Q: What surface does this antibody Fv cover on its target, the replication initiation protein RepC from Rhizobium?

The target sequence is: SLNAGDLGTACPDAMEFIGDVRSDRDLIMGVSRMRGAFGVSASGWEEATREIGALCASATLVYVVQMQTRPAPGSDPIKNAGGYFRAMVRLIKAGQVDLPREIFKMKTVHL

The starting design is: VH: QVQLVQSGAEVKKPGASVKVSCKASGYNFTDGAIVWVRQAPGQGLEWMGDLYLYVNVTFYSENFKGRVTMTRDTSTSTVYMELSSLRSEDTAVYYCARILRRSRIFDHWGQGTLVTVSS VL: DIQMTQSPSSLSASVGDRVTITCQASQDIYNKLSWYQQKPGKAPKLLIYYADNLEDGVPSRFSGSGSGQDYTLTISSLQPEDFATYYCLQTQYIPRTFGQGTKLEIK

The predicted pose of the binder on its target:
């Protein structure tokens, strides 16, 4: 399952933009403040939170931002974070991406 | 050994633009961010924005509403802050400062650039 | 946006005095609080980071403390070169926000 601690460990570069998080509320609030800078519109954010929930949408954007700043080995750099975010939300909703598993992989890469 | 050297003082008329440079040396230029902070005469410090050099992202203060553009030239280890549609209220000393990656500390500052806007 | 309120706005003190300046954040900033010293005509200089860490080269008479929303800068024995304006800065959140400053003057 998703939690703020695992995100902080897996996505340390993204934390610079959202701040330290000690709760799910901190995470959601931090992401909502920075989403626009990464090409996620207010309406796009609202749709994502409706489709996969606020916590999962927040974790998705954190993951995308971390991949943009320090890609996992063998991955291409992300050029358009907003577009990638929207694609990830669709894949998560469709059950084609297991976000907790992807975050766990990132955690081991950065350790 | 870390240095941030800024361009010289500028005098501008209302409605013009100014572009201030900040040349970094003594560290890995792309490993962090450059922040811009201004200070009007007799006033406090005001955050203008953060330019992150290891990712293509910039955060701007809403107080400037699109009048500020921050850019980089990696080949010369230089960042620029351009402020357009200048007003007399923009008269200030403009500082750049370094933020090392993940630190969120403004640990080294440029010497400041006085921009005077007068008719 | 996070409001940072410094107290006092100005302070007169004598060489040798213990000086305390406070900074209050409008919400928890998780110790992401720095203190800066600025002398007339000069750029700000970092003194304290993450609430209580002394920057290299800063005299040990400077110390920081606090957590949550309430932070304090202390100068244990004021020296002539300490007359300056002091600013706190929170960097937990964007936008980054400074306190309004505390001007420290000789009595």
């Amino acid at each position: 399952s998703l939690n703020a601690g695992d995100l902080g460990t897996a996505c340390p570069d993204a934390m610079e933009f959202i701040g330290d998080v000690r709760s799910d509320r901190d995470l959601i609030m931090g992401v909502s403040r920075m989403r626009g800078a990464f090409g996620v519109s207010a309406s796009g954010w609202e749709e994502a939170t409706r489709e996969i929930g606020a916590l999962c949408a927040s974790a998705t954007l954190v993951y995308v931002v971390q991949m943009q700043t320090r890609p996992a080995p063998g991955s291409d750099p992300i050029k358009n974070a907003g577009g990638y975010f929207r694609a990830m939300v669709r894949l998560i909703k469709a059950g084609q991406v297991d976000l907790p598993r992807e975050i766990f992989k990132m955690k081991t890469v950065h350790l | 050994q870390v240095q941030l050297v800024q361009s010289g003082a500028e005098v501008k008329k209302p409605g013009a633009s100014v572009k201030v440079s900040c040349k970094a040396s003594g560290y890995n230029f792309t490993d962090g961010a450059i922040v811009w902070v201004r200070q009007a005469p007799g006033q406090g410090l005001e955050w203008m924005g953060d330019l992150y050099l290891y990712v293509n992202v910039t955060f701007y203060s809403e107080n400037f509403k699109g009048r500020v553009t921050m850019t980089r030239d990696t080949s010369t280890s230089t960042v620029y802050m351009e402020l357009s549609s200048l007003r007399s209220e923009d008269t200030a000393v403009y500082y750049c400062a370094r933020i090392l990656r993940r630190s969120r500390i403004f640990d080294h500052w440029g010497q400041g650039t006085l921009v005077t806007v007068s008719s | 946006d996070i409001q940072m309120t410094q107290s006092p706005s100005s302070l007169s003190a004598s060489v040798g005095d213990r000086v305390t300046i406070t900074c209050q954040a409008s919400q928890d900033i998780y110790n992401k609080l720095s203190w800066y010293q600025q002398k007339p005509g000069k750029a700000p200089k970092l003194l304290i980071y993450y609430a209580d860490n002394l920057e290299d080269g800063v005299p040990s008479r400077f110390s920081g403390s606090g957590s949550g929303q309430d932070y304090t800068l202390t100068i244990s024995s004021l020296q002539p070169e300490d007359f300056a304006t002091y600013y706190c800065l929170q960097t937990q959140y964007i936008p980054r926000t400074f306190g309004q400053g505390t001007k420290l003057e000789i009595k």

A: It covers a mostly helical patch. The target's D13, E16, D20 and D26 form an acidic stretch, met by VH R101, R102 and R104 and by VL Y30 and K32. Alongside lies a nonpolar area made of the target's F17, M34, A37 and F38, covered by VH Y52, Y54, V57 and F59. The target's R22, R33 and R70 add positive charge.

Numbering is sequential along each chain, and the parent is the best design so far. All structures and outcomes here are computed by a model, so they are plausible but untested by experiment.

Q: Is the variant with VH V55M and VL Y30N predicted to strengthen or weaken binding?

A: It is predicted to weaken it. VL Y30 lies against the target's D20, R22 and D26 and hydrogen-bonds to D26. Asparagine bonds to R22 and the D20 backbone but loses D26. At VH 55, methionine keeps valine's contact with the target's T69 and adds F17. Losing the ring's broad coverage may be the cost, but the substitutions come together, so neither can be singled out.

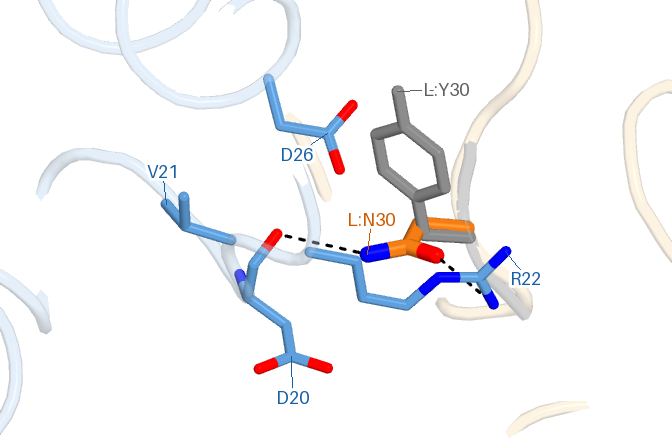
VL Y30N, with the old binder laid onto the new pose, shows the old side chain in gray, the new in orange and the target's D20, V21, R22 and D26 in blue. Throughout, dashed lines are the polar contacts of just the one model drawn; the discussion ignores those that don't recur across predictions.

Q: If VH R102D were made, would predicted binding suffer?

A: Yes, it would. This CDR-H3 arginine rests against the target's P12, forms a salt bridge with D13 and makes a backbone hydrogen bond with E16. Aspartate only grazes E16. It removes a like-charge pairing with the target's R70, but losing the arginine's reach and attraction to the acidic helix probably matters more.

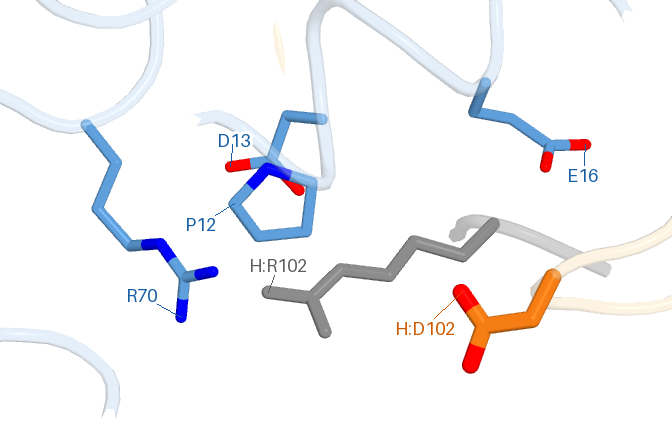
VH R102D is shown with the target's P12, D13, E16 and R70.

Q: Is VH R102M predicted to improve on the parent?

A: No, it is a large step backward, and the model cannot place the binder reliably. Methionine is long but uncharged, so it cannot replace the salt bridge to the target's D13. Both substitutions point to a need for arginine's chemistry here, though the contacts do not explain why methionine fares worse than aspartate.

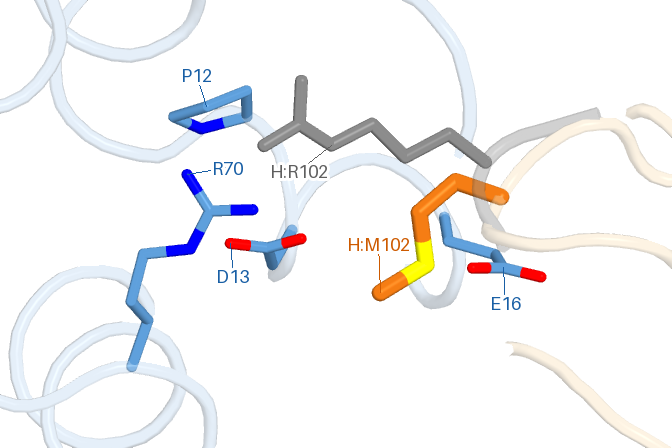
VH R102M, laid onto the parent's pose, is shown with the target's P12, D13, E16 and R70.

Q: Does VL N53S leave predicted binding unchanged?

A: Yes, essentially. Neither asparagine nor serine at this CDR-L2 position keeps in contact with the target. VH R104 picks up a contact with the target's G19, to no evident benefit, and the parent stays.

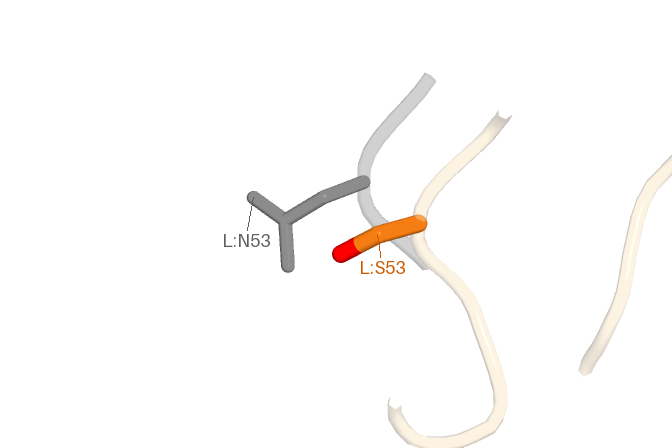
VL N53S is shown with no target residue close enough to draw.

Q: Is the interaction likely to be reinforced by VH R101F?

A: No, it is likely undermined. VH R101 also forms a salt bridge with the target's D13, despite sitting near the positive R70. Phenylalanine gives up that bridge and only brushes E16, while VH R104 loses its contact with E16. A nonpolar ring seems a poor partner for these carboxylates.

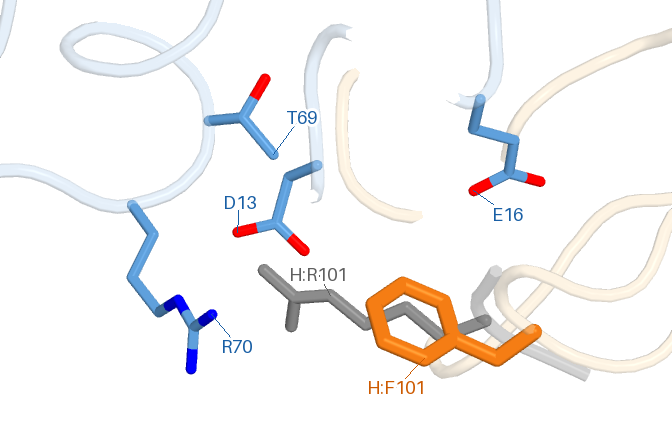
VH R101F is shown with the target's D13, E16, T69 and R70.

Q: Is VH R104K predicted to strengthen or weaken binding?

A: Neither; predicted binding stays about the same. The arginine lies along the target's E16 and forms a salt bridge with D20. Lysine keeps the charge but hydrogen-bonds to the E16 backbone instead. That bond may compensate, or the bridge may simply matter little. The parent keeps arginine.

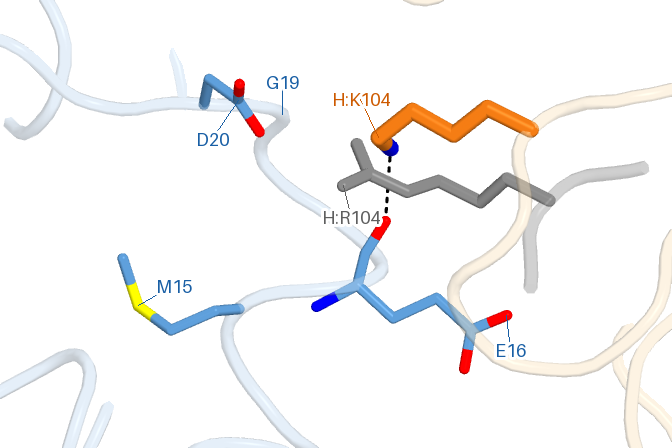
VH R104K is shown with the target's M15, E16, G19 and D20.

Q: Would predicted binding suffer with VH Y52N?

A: Yes, severely. This CDR-H2 tyrosine lies against the target's E16 and F17, whereas asparagine touches only F17. VH V55 gains a contact with F17, and VH R104 trades its D20 salt bridge and E16 packing for a bond to the E16 backbone. A small amide probably cannot fill the space the ring occupies.

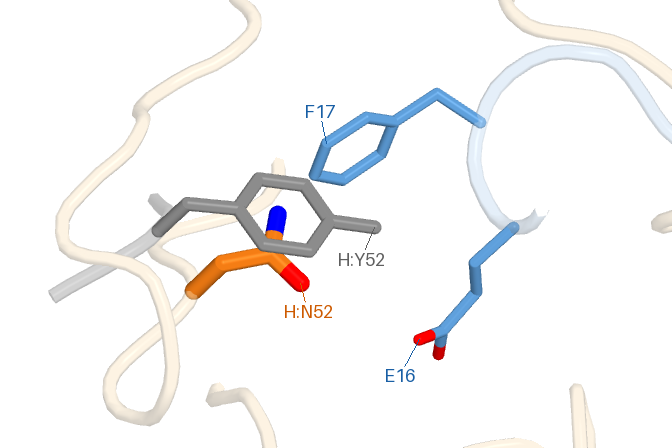
VH Y52N is shown with the target's E16 and F17.

Q: Is VH Y52L predicted to be an improvement?

A: No, it is far worse than the parent, and no dependable binding arrangement emerges. Leucine is nonpolar, but branched and shorter than tyrosine. With asparagine also faring badly, the likely requirement is a broad, flat ring across the target's E16 and F17.

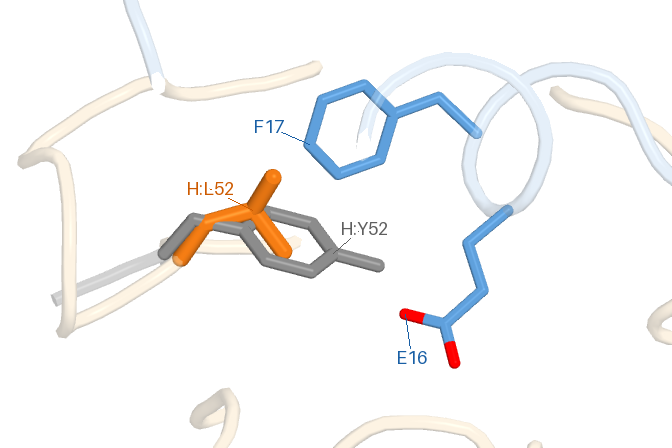
VH Y52L is shown with the target's E16 and F17.

Q: Does VH I99V leave predicted binding as it is?

A: Yes, roughly. Isoleucine and valine alike only skim the target's E16, so removing a methyl group from this CDR-H3 residue changes little. VL Y30 loses its contact with the target's D20 at no clear cost. The substitution is not kept.

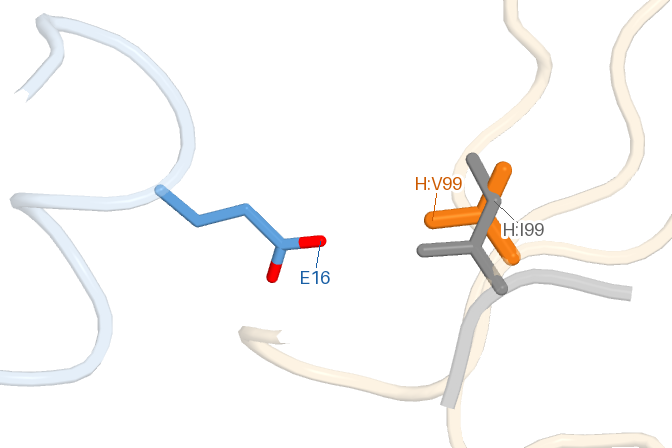
VH I99V is shown with the target's E16.

Q: Is VL R96N likely to reinforce the interaction?

A: No, it likely leaves it as is, and the parent stands. This CDR-L3 arginine is only marginally in touch with the target's E16, and asparagine makes no lasting contact. VH R104 again shifts to the E16 backbone and releases D20. That salt bridge therefore looks dispensable, and its loss is unlikely to explain the VH Y52N result.

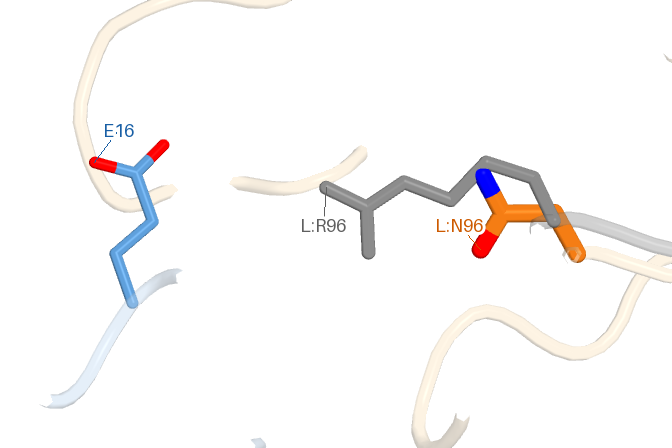
VL R96N is shown with the target's E16.

Q: Is VH L53P predicted to strengthen or weaken binding?

A: It is predicted to strengthen it, and this variant becomes the parent. The contacts do not explain the gain. Neither leucine nor proline steadily touches the target, and the new contact between VH R104 and the target's G19 also appears with the neutral VL N53S. Proline restricts the backbone, so it may steady CDR-H2 between VH Y52 and Y54.

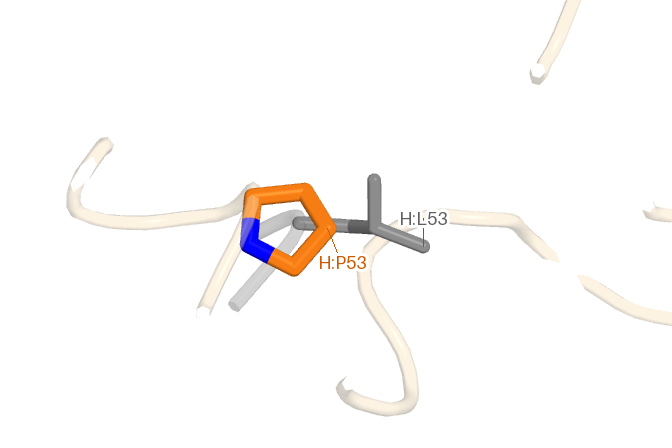
VH L53P is shown with no target residue near enough to draw.

Q: If VH V55I and VL Y93W were made together, would predicted binding suffer?

A: No, it would improve, and both carry forward. At VH 55, isoleucine meets the target's Q68 and T69, as valine does in the parent, but with more bulk. At VL 93, tyrosine only grazes the target's D26 and R33, while the larger tryptophan settles against D26 and M29.

Elsewhere, VH R101 gains a salt bridge with E16, and VL I94 a backbone hydrogen bond with R33. Contacts lapse between VH Y54 and T69, VH R102 and P12, and VH R104 and E16. Fuller packing may help, but this variant alone cannot divide the credit.

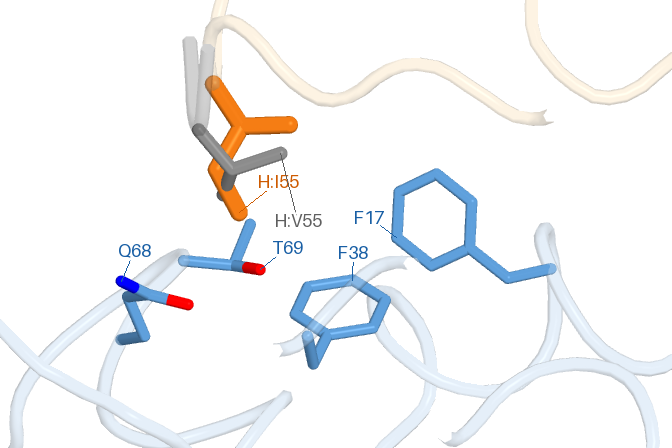
VH V55I is shown with the target's F17, F38, Q68 and T69.

Q: Is VH Y52N/F59Y predicted to improve on this parent?

A: No, it is a major setback, with no trustworthy placement of the binder. In the parent, VH Y52 covers the target's E16 and F17, and VH F59 sits against F17, M34 and A37. An added hydroxyl could be awkward in that nonpolar spot. However, Y52N is already very damaging alone, so the effect of F59Y remains unknown.

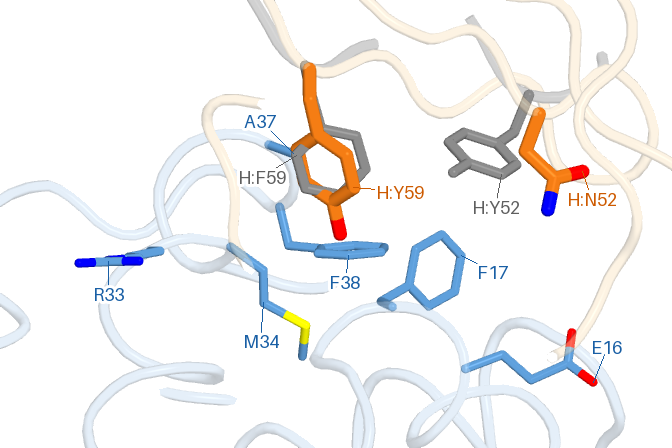
VH Y52N/F59Y is shown with the target's E16, F17, R33, M34, A37 and F38.

Q: Does the reversion VL W93Y leave predicted binding unchanged?

A: Yes, about unchanged. Tyrosine gives up tryptophan's packing against the target's D26 and M29 and returns to skimming D26 and R33. The bonds from VH R101 to E16 and VL I94 to R33 disappear, while VH Y54 regains T69 and VH R102 regains P12. Since either ring serves, VH V55I probably supplies most of the earlier gain. The parent retains tryptophan.

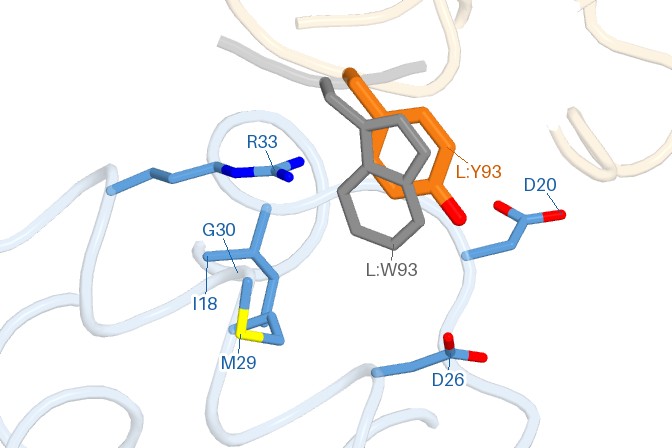
VL W93Y is shown with the target's I18, D20, D26, M29, G30 and R33.

Q: Is the interaction likely to be reinforced by VL I94F?

A: Yes, it is likely reinforced, and this variant becomes the parent. Phenylalanine keeps isoleucine's backbone hydrogen bond with the target's R33 and also reaches F17, while VL W93 gains contact with the target's G30. The new ring joins VH Y52 and F59 around F17, plausibly shielding more nonpolar surface from water.

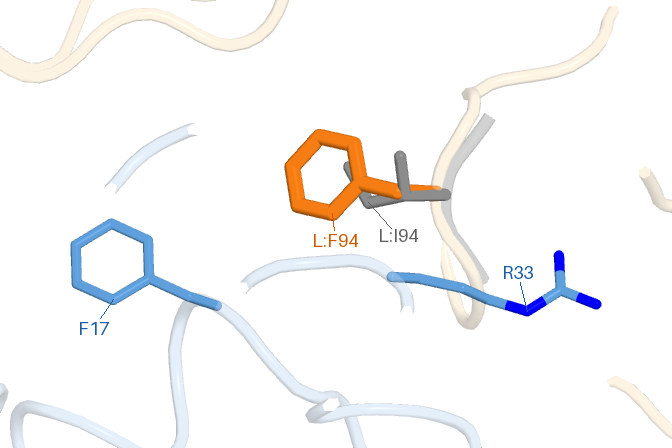
VL I94F is shown with the target's F17 and R33.

Q: Is VL Y30H/Q92N predicted to strengthen or weaken binding?

A: Neither, so the parent stays. At VL 30, histidine keeps tyrosine's contacts with the target's D20 and R22 and its hydrogen bond to D26. It packs less against D26 but adds a bond to the D20 backbone. At VL 92, asparagine, like glutamine, touches G19 and D20 and bonds to the D20 backbone. VH R104 gains a bond to the target's M15 backbone. The pair seems tolerated because it preserves much the same interactions.

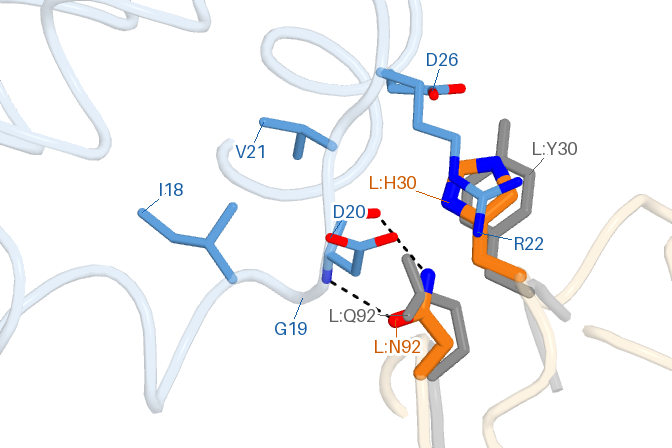
VL Y30H/Q92N is shown with the target's I18, G19, D20, V21, R22 and D26.

Q: Which design is best overall?

A: The one carrying VH L53P/V55I and VL Y93W/I94F. It is predicted to bind far better than the starting design, with a confidently modelled interface.

Its sequence is: VH: QVQLVQSGAEVKKPGASVKVSCKASGYNFTDGAIVWVRQAPGQGLEWMGDLYPYINVTFYSENFKGRVTMTRDTSTSTVYMELSSLRSEDTAVYYCARILRRSRIFDHWGQGTLVTVSS VL: DIQMTQSPSSLSASVGDRVTITCQASQDIYNKLSWYQQKPGKAPKLLIYYADNLEDGVPSRFSGSGSGQDYTLTISSLQPEDFATYYCLQTQWFPRTFGQGTKLEIK

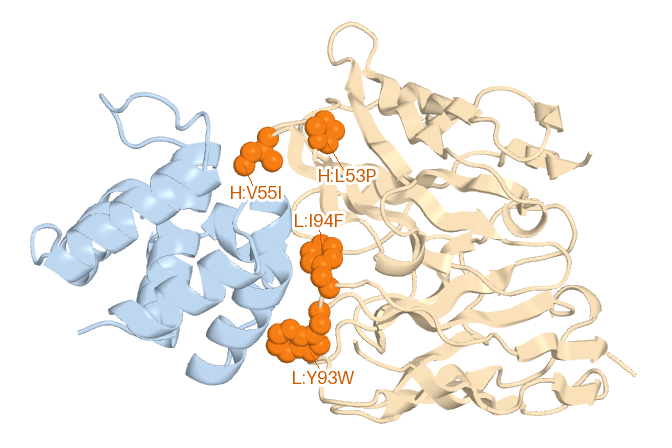
The whole final complex shows the target in pale blue, the binder in pale orange and the side chains that differ from the start as orange spheres.

Q: What does this target want from a binder?

A: The predictions favor arginines at VH 101 and 102, facing the target's D13 and E16, and aromatic rings around its F17: tyrosine at VH 52 and phenylalanine at VL 94, alongside VH F59. They also favor proline at VH 53 and probably isoleucine at VH 55, against the target's Q68 and T69.

There is more latitude near the target's D20 and D26. Arginine or lysine serves at VH 104, and tyrosine or tryptophan at VL 93. VL 30 appears suited to a ring that can hydrogen-bond to D26, and VL 92 to an amide that reaches the D20 backbone.

The changes to avoid, on these predictions, are removing the positive charge at VH 101 or 102 and replacing the VH 52 ring with a smaller side chain, whether polar or nonpolar.